# Fitting a nanobody to a fructose-family IIA component

A surface that mixes hydrophobic side chains, loop backbone and charges of both signs poses a chemical problem: a binder must cover the nonpolar parts while compensating any polar group it takes out of water. Such a surface was the site studied here, on the IIA component of a bacterial fructose-subfamily phosphotransferase system (PTS). All structures and binding effects described are computed predictions, not experimental findings.

Target sequence: MTVNLMDLMPMSLVKLDLKGCTREEVIEEMAEMICCEGFLGDRDAYVRDVMAREALGTTGVGMGIAIPHGKSSGVKKPCVAFGRKASGIEWGSLDGEPARLVFMIAVPAEGALDQHLKILQSLSRRLMDDPLREGLMRATSPSDAIALLCRED

Starting nanobody (VHH) sequence: QVQLVESGGGLVQAGGSLRLSCAASRRTFEILFMAWFRQAPGKEREFVAKIAWGYGSTTYGDSVKGRFTISRDKGKNTVYLQMDSLKPEDTAVYYCAALVVLGDTALGPFQYYWGQGTQVTVSS

Predicted starting complex, target first:
């Protein structure tokens, strides 16, 4: 464990009340949030790259989780954003469930990202855990959500 | 890169049981969950069951709930599907699937892999 999640997911990249009603609207909404925090040099390129990845096959993992992502020359530094939509967003997930917990990954097109990918591996393993997902659904603040995600069980 | 090898399919009488196995061969990946799907002739692929690899929580399709049990052996990288009270409607090719974290791929951190399938035939 050598990557600080707070360096990848500041509280300003957590939105517990996503407004978007579609997969595309949510991707746009979260990309705007990522851009406003200075992680993108070219927002439109990043959005295009995420949409292109989505077109190859859903990033709706199942169990209410979607992880939209794409390597992009539009990304200045790696980050993870978290968005919640309690009513659910159709994501074409393999288990037929709507996405309620959306983790959007931004990574540069080049560079060594092994450390950040290891954090994403650990996070992804954690997201298979029912108590963590239930806790994220109940979180009342970005700091609560980050605390849940950083906790080692 | 990841190979999934199913076994245990075959012909069985209605009301009978079968146990499917699926072994995953992998050295540097993490399995997030493994699942079973099935496809009857002329129909779309249908979700059967999944199991979270680390924590063991399970989810079942409505048509098999109460009759099928998914389990895993983490040491063998193997998932099992115990199928009881089989019906002719359960006749299908059963596919093993795994969601893995690859970490190093240009496609991002997640990838589904599918086995070749194993035939289950339930005679009336």
């Amino acid at each position: 464990m050598t990557v600080n999640l707070m360096d990848l997911m500041p509280m300003s990249l957590v939105k517990l009340d996503l407004k978007g009603c579609t997969r595309e609207e949510v991707i746009e909404e979260m990309a705007e949030m990522i851009c406003c925090e200075g992680f993108l040099g070219d927002r439109d390129a990043y959005v295009r790259d995420v949409m292109a990845r989505e077109a190859l096959g859903t990033t709706g993992v199942g169990m209410g989780i979607a992880i939209p992502h794409g390597k992009s020359s539009g990304v200045k530094k790696p980050c993870v954003a978290f968005g919640r939509k309690a009513s659910g967003i159709e994501w074409g997930s393999l288990d037929g469930e709507p996405a309620r917990l959306v983790f959007m990954i931004a990574v540069p097109a080049e560079g060594a990202l092994d450390q950040h990918l290891k954090i994403l591996q650990s996070l992804s393993r954690r997201l298979m855990d029912d108590p963590l997902r239930e806790g994220l659904m109940r979180a009342t603040s970005p700091s609560d959500a980050i605390a849940l995600l950083c906790r080692e069980d | 890169q990841v190979q999934l090898v199913e076994s245990g399919g075959g012909l069985v009488q209605a009301g009978g049981s079968l146990r499917l196995s699926c072994a995953a061969s992998r050295r540097t990946f993490e399995i997030l969950f493994m699942a079973w799907f099935r496809q009857a002739p002329g129909k779309e692929r249908e979700f059967v069951a999944k199991i979270a690899w680390g924590y063991g929580s399970t989810t079942y399709g409505d048509s098999v709930k109460g009759r099928f049990t998914i389990s895993r052996d983490k040491g063998k990288n193997t998932v099992y599907l115990q199928m009881d009270s089989l019906k002719p409607e359960d006749t299908a090719v059963y596919y093993c699937a795994a969601l893995v974290v690859l970490g190093d791929t240009a496609l991002g951190p997640f990838q589904y892999y599918w086995g070749q399938g194993t035939q289950v035939t339930v005679s009336s």

Residues are numbered sequentially along each chain, without an antibody scheme. Each trial made replacements in the reference, the best binder up to that point.

## Trial 1: F33L and L107V

In the binder, F33 of CDR1 lay against target M63, and L107 of CDR3 made backbone hydrogen bonds with target R53 and H69. In the prediction, the F33L/L107V mutant looked like a wash and was not retained. L33 still met M63, while V107 kept only the H69 bond. The smaller side chains apparently preserved enough of the fit.

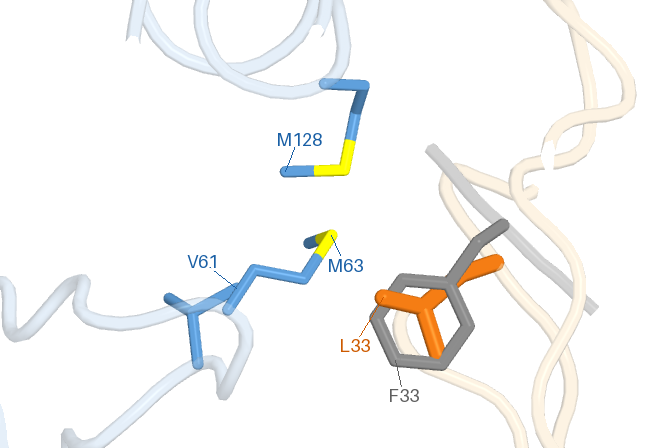
Binder F33L near target V61, M63 and M128, with the old side chain gray, the new one orange and target residues blue. Only one of the repeated predictions is pictured each time, with dashes for its possible hydrogen bonds; some don't hold up in repeat predictions, and the text doesn't count them.

## Trial 2: L102M and Y112H

In CDR3, L102 had no persistent partner, whereas Y112 touched target L94 and hydrogen-bonded to the target's V61 backbone. Introduced together, L102M and Y112H were neutral for predicted binding, and the reference stood. H112 kept only the L94 contact, a loss perhaps offset by a backbone hydrogen bond between M102 and target Q121.

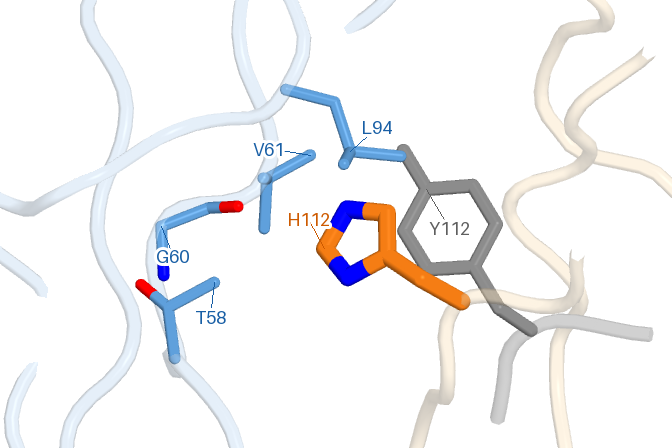
Binder Y112H near target T58, G60, V61 and L94.

## Trial 3: S57Y and P109D

S57 of CDR2 grazed target M128 and D130, and P109 of CDR3 rested on target H69. When S57Y and P109D were introduced, predicted binding improved, and both were carried forward. Y57 lay along target D129, D130 and P131, hydrogen-bonding to D129. D109 formed a salt bridge with target R53 and a hydrogen bond with H69. Both plausibly supplied polar partners, but the pose also shifted, and neither could be credited alone.

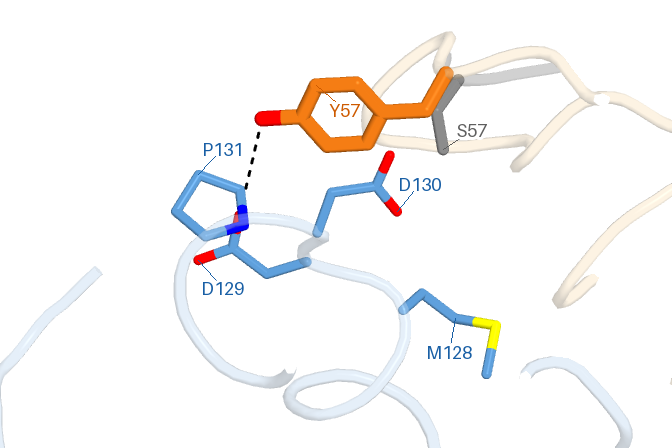
Binder S57Y near target M128, D129, D130 and P131.

## Trial 4: Y57K, L99W, G108M and Y112I

Binder Y57 covered target D129 to P131. In CDR3, L99 touched target V61, Y112 touched target L94, and G108 skimmed target H116, L117 and L120. With all four replaced, modelled association was strongly disfavored, and the variant was discarded. Although W99 spread over target T58 to V61, K57 lost the D129 bond and approached target R133. Repulsion between these positive charges may have contributed.

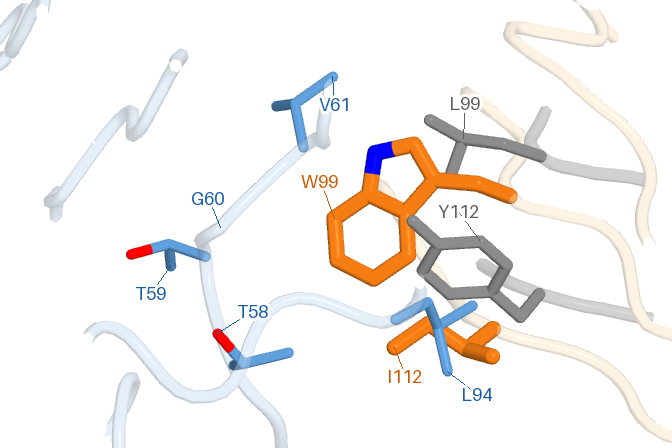
Binder L99W and Y112I near target T58 to V61 and L94.

## Trial 5: L102I and G103D

Neither L102 nor G103 of CDR3 contacted the target consistently. The L102I/G103D mutant looked like an improvement in the model and became the reference. Both new residues only brushed target L117, while binder F110 exchanged target I67 and S124 for T59. These contacts did not readily explain the gain.

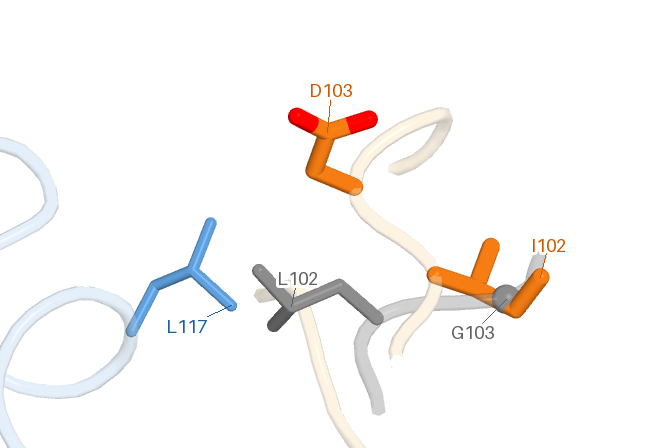
Binder G103D and L102I near target L117, with the old binder superimposed on the new pose.

## Trial 6: F33Y, A106P, L107H and Y112G

Binder F33 touched target M63, while A106 and L107 of CDR3 had no lasting contacts. Binder Y112 met target T58, L94 and the G60 backbone. The four replacements improved predicted binding and were kept. Y33 retained M63, reached L94 and hydrogen-bonded to the target's V61 backbone, whereas P106, H107 and G112 made little or no contact. The added hydroxyl, able to pair with a peptide group, was a plausible but unisolated cause.

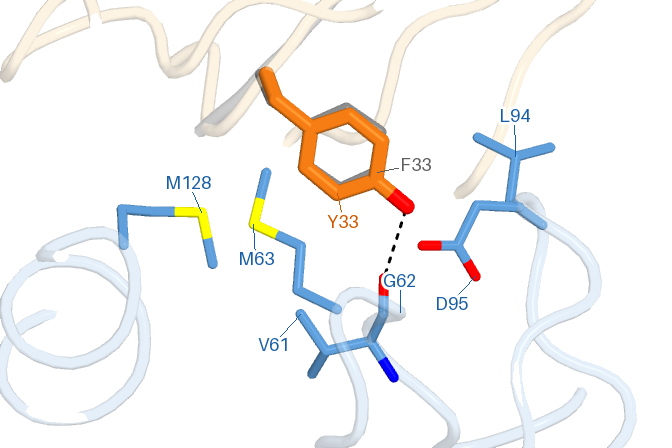
Binder F33Y near target V61, M63 and L94.

## Trial 7: E30D and Y57K

E30 of CDR1 formed a salt bridge with target R125, and binder Y57 hydrogen-bonded to target D129. When E30D and Y57K were introduced, predicted binding weakened greatly, so neither was kept. D30 preserved the bridge and bonded to target Q121, but K57 scarcely reached target D130 and P131. The lysine therefore seemed the likelier cause.

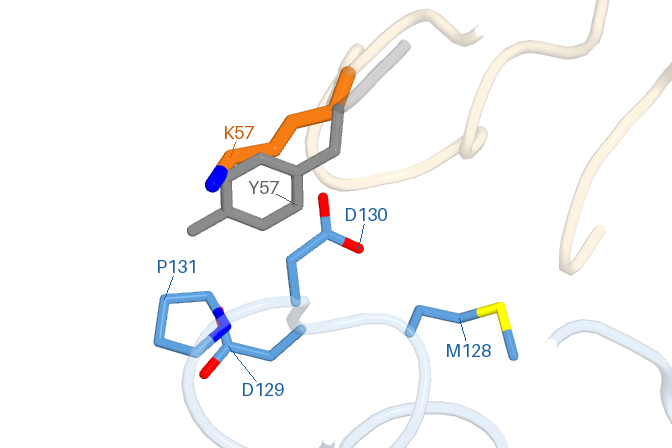
Binder Y57K near target M128 to P131.

## Trial 8: Y57D and D103Q

Binder Y57 lay across target D129 to P131, and binder D103 brushed target L117 and Q121. For the binder carrying Y57D and D103Q, computed association was disfavored, leaving the reference in place. D57 bonded to the target's D130 backbone but sat near the carboxylates of D129 and D130, which probably repelled it. Q103 remained peripheral.

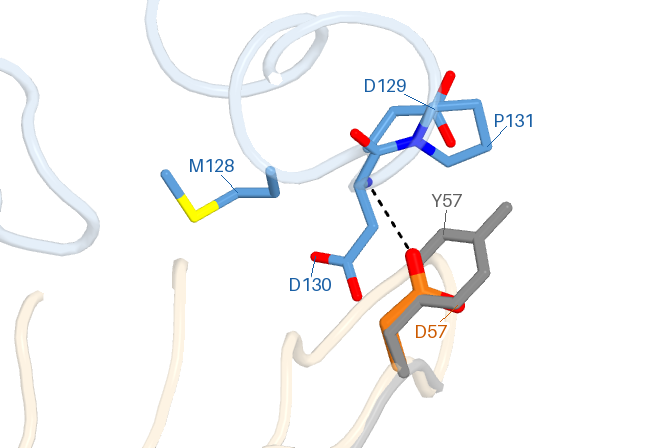
Binder Y57D near target M128 to P131.

## Trial 9: Y57E and F110I

Binder Y57 engaged the same acidic patch, while F110 of CDR3 nestled among target T59, V61, I67, H69 and L120. The Y57E/F110I mutant looked like a step backward in the prediction and was dropped. E57 placed negative charge beside target D129 and D130, and I110 retained only L120. Either repulsion or lost packing could have been responsible.

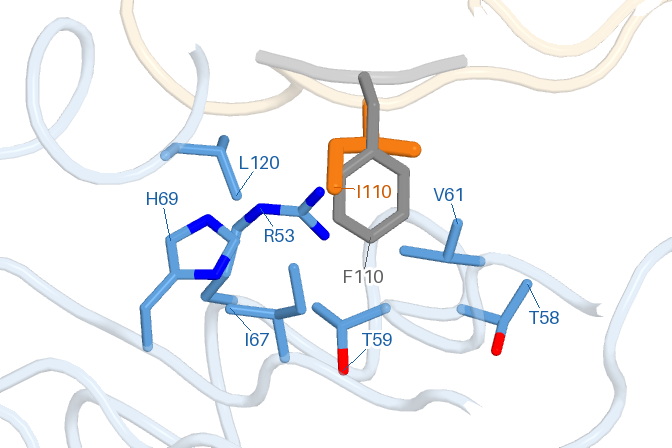
Binder F110I near target T59, V61, I67, H69 and L120.

## Trial 10: Y33L and Y55M

Binder Y33 engaged target V61, M63 and L94. Y55 of CDR2 touched target M128 and D129 and hydrogen-bonded to target D153. Together, Y33L and Y55M were a large setback for predicted binding and were rejected. L33 only grazed target M63 and M128, and M55 found no stable partner. Leucine had been tolerated in place of F33, so the cost here may have reflected the lost Y33 hydrogen bond, the lost Y55 ring, or both.

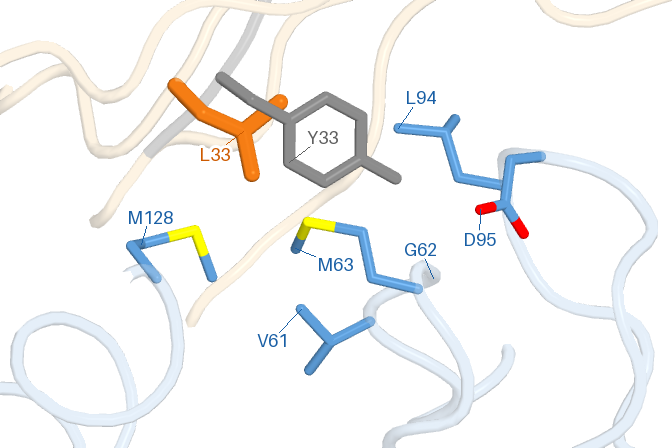
Binder Y33L near target V61, M63, L94 and M128.

## Trial 11: Y57T and F110L

Binder Y57 spanned target D129 to P131, and binder F110 met target T59, V61, I67, H69 and L120. When Y57T and F110L were introduced, predicted binding was essentially unchanged, and the reference stayed. T57 merely skimmed D130, L110 kept T59 and V61, and binder D109 settled against H69. Uncharged threonine may have been tolerated, or leucine may have offset its cost.

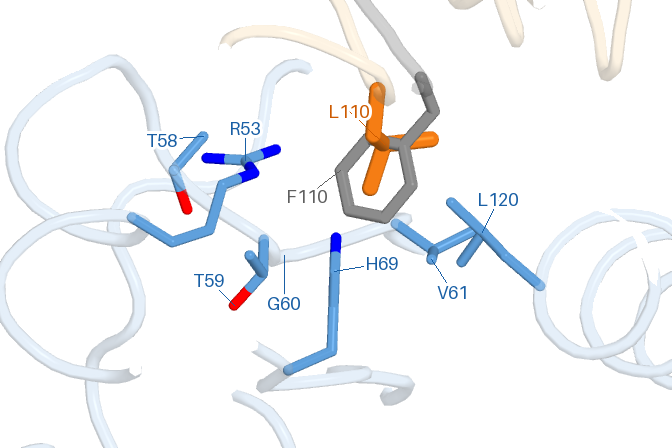
Binder F110L near target T59, V61, H69 and L120.

## Trial 12: G54I and F110L

G54 of CDR2 had no regular partner, and binder F110 occupied its site between target T59, V61, I67, H69 and L120. With G54I and F110L, modelled association was favored, making this the new reference. I54 just reached target R125, L110 held T59 and V61, and binder D109 again leaned on H69. Keeping Y57 or adding I54 presumably made the difference from trial 11, though the contacts left the gain itself unexplained.

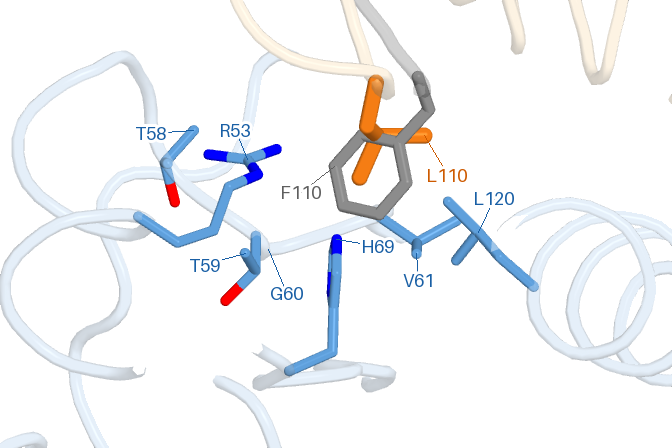
Binder F110L near target R53, T59, V61 and H69.

## Trial 13: A52I and V101I

A52 of CDR2 lightly touched target M63 and M128, and V101 of CDR3 rested on target Q121. The A52I/V101I mutant looked like a step backward in the model and was set aside. I101 kept Q121 and I52 pressed on M128, but binder K50 lost its salt bridge to target E97, and binder Y57 left target D129. Extra bulk may have displaced these CDR2 neighbours.

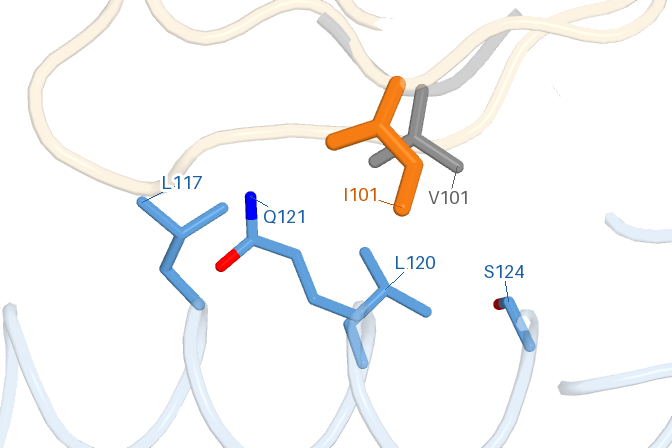
Binder V101I near target L117, L120, Q121 and S124.

## Trial 14: A52I and Y113Q

Binder A52 bordered target M63 and M128, while Y113 of CDR3 lacked a consistent contact. Introduced into this binder, A52I and Y113Q were a setback for predicted binding and were not kept. I52 contacted both methionines and Q113 grazed target L94, yet binder K50 lost its bridges to target D95 and E97. The added packing apparently did not repay the lost ion pairs.

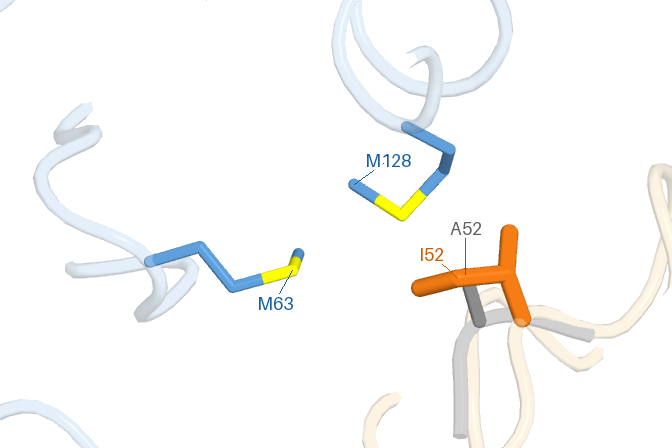
Binder A52I near target M63 and M128.

## Trial 15: T28S and A52I

T28 of CDR1 had no sustained contact, and binder A52 lay at the edge of target M63 and M128. When T28S and A52I were introduced, predicted binding weakened, and the reference was retained. S28 stayed unengaged and I52 met both methionines, while the binder lost both K50 bridges and the Y57 hydrogen bond. Recurring losses with different companions implicated A52I, although it was never tried alone.

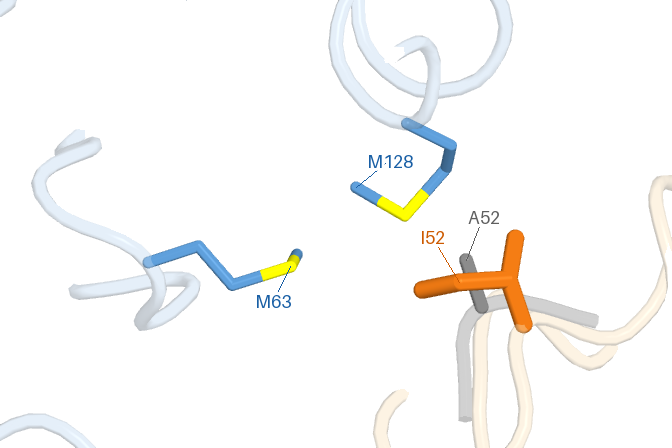
Binder A52I beside target M63 and M128.

## Trial 16: Y33G and G108Y

Binder Y33 contacted target V61, M63 and L94, whereas binder G108 brushed target R53 and L56. For the binder carrying Y33G and G108Y, computed association was strongly disfavored, and the pair was rejected. G33 kept none of the tyrosine's contacts. Y108 reached target L113 and L117, but binder D109 lost its hold on target H116 and L120. Removing one ring and accommodating another could both have been costly.

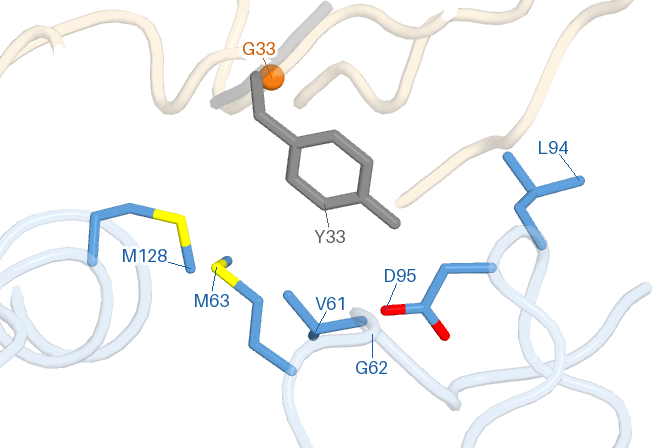
Binder Y33G near target V61, M63 and L94.

## The resulting design

The best design came from trial 12 and was predicted to bind far better than the start. It carried F33Y, G54I, S57Y, L102I, G103D, A106P, L107H, P109D, F110L and Y112G.

Final sequence: QVQLVESGGGLVQAGGSLRLSCAASRRTFEILYMAWFRQAPGKEREFVAKIAWIYGYTTYGDSVKGRFTISRDKGKNTVYLQMDSLKPEDTAVYYCAALVVIDDTPHGDLQGYWGQGTQVTVSS

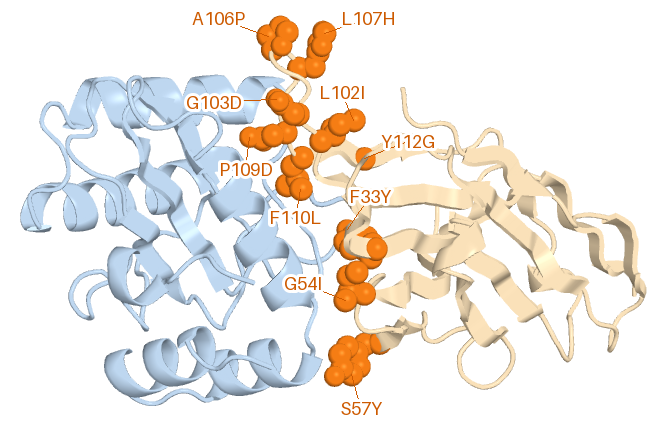
The final complex, with the target pale blue, the binder pale orange and side chains differing from the start as orange spheres.

## What the target asked of a binder

The final interface was modelled with confidence, but replacements always came in groups, so individual preferences remained inferences. The predictions favored tyrosine at binder position 33, covering target M63 and L94 while bonding to the V61 backbone, and tyrosines at 55 and 57 along target M128 to P131. In CDR3, they favored aspartate at 109, facing target R53, H69 and H116, and leucine or phenylalanine at 110 against target T59 and V61. Salt bridges from binder E30 to target R125, and from binder K50 to target D95 and E97, completed the pattern.

The predictions disfavored designs with a charge of either sign at binder position 57, with the ring of Y33 or Y55 removed, or with isoleucine at 52, where a small alanine appeared to leave room for the polar contacts of its neighbours.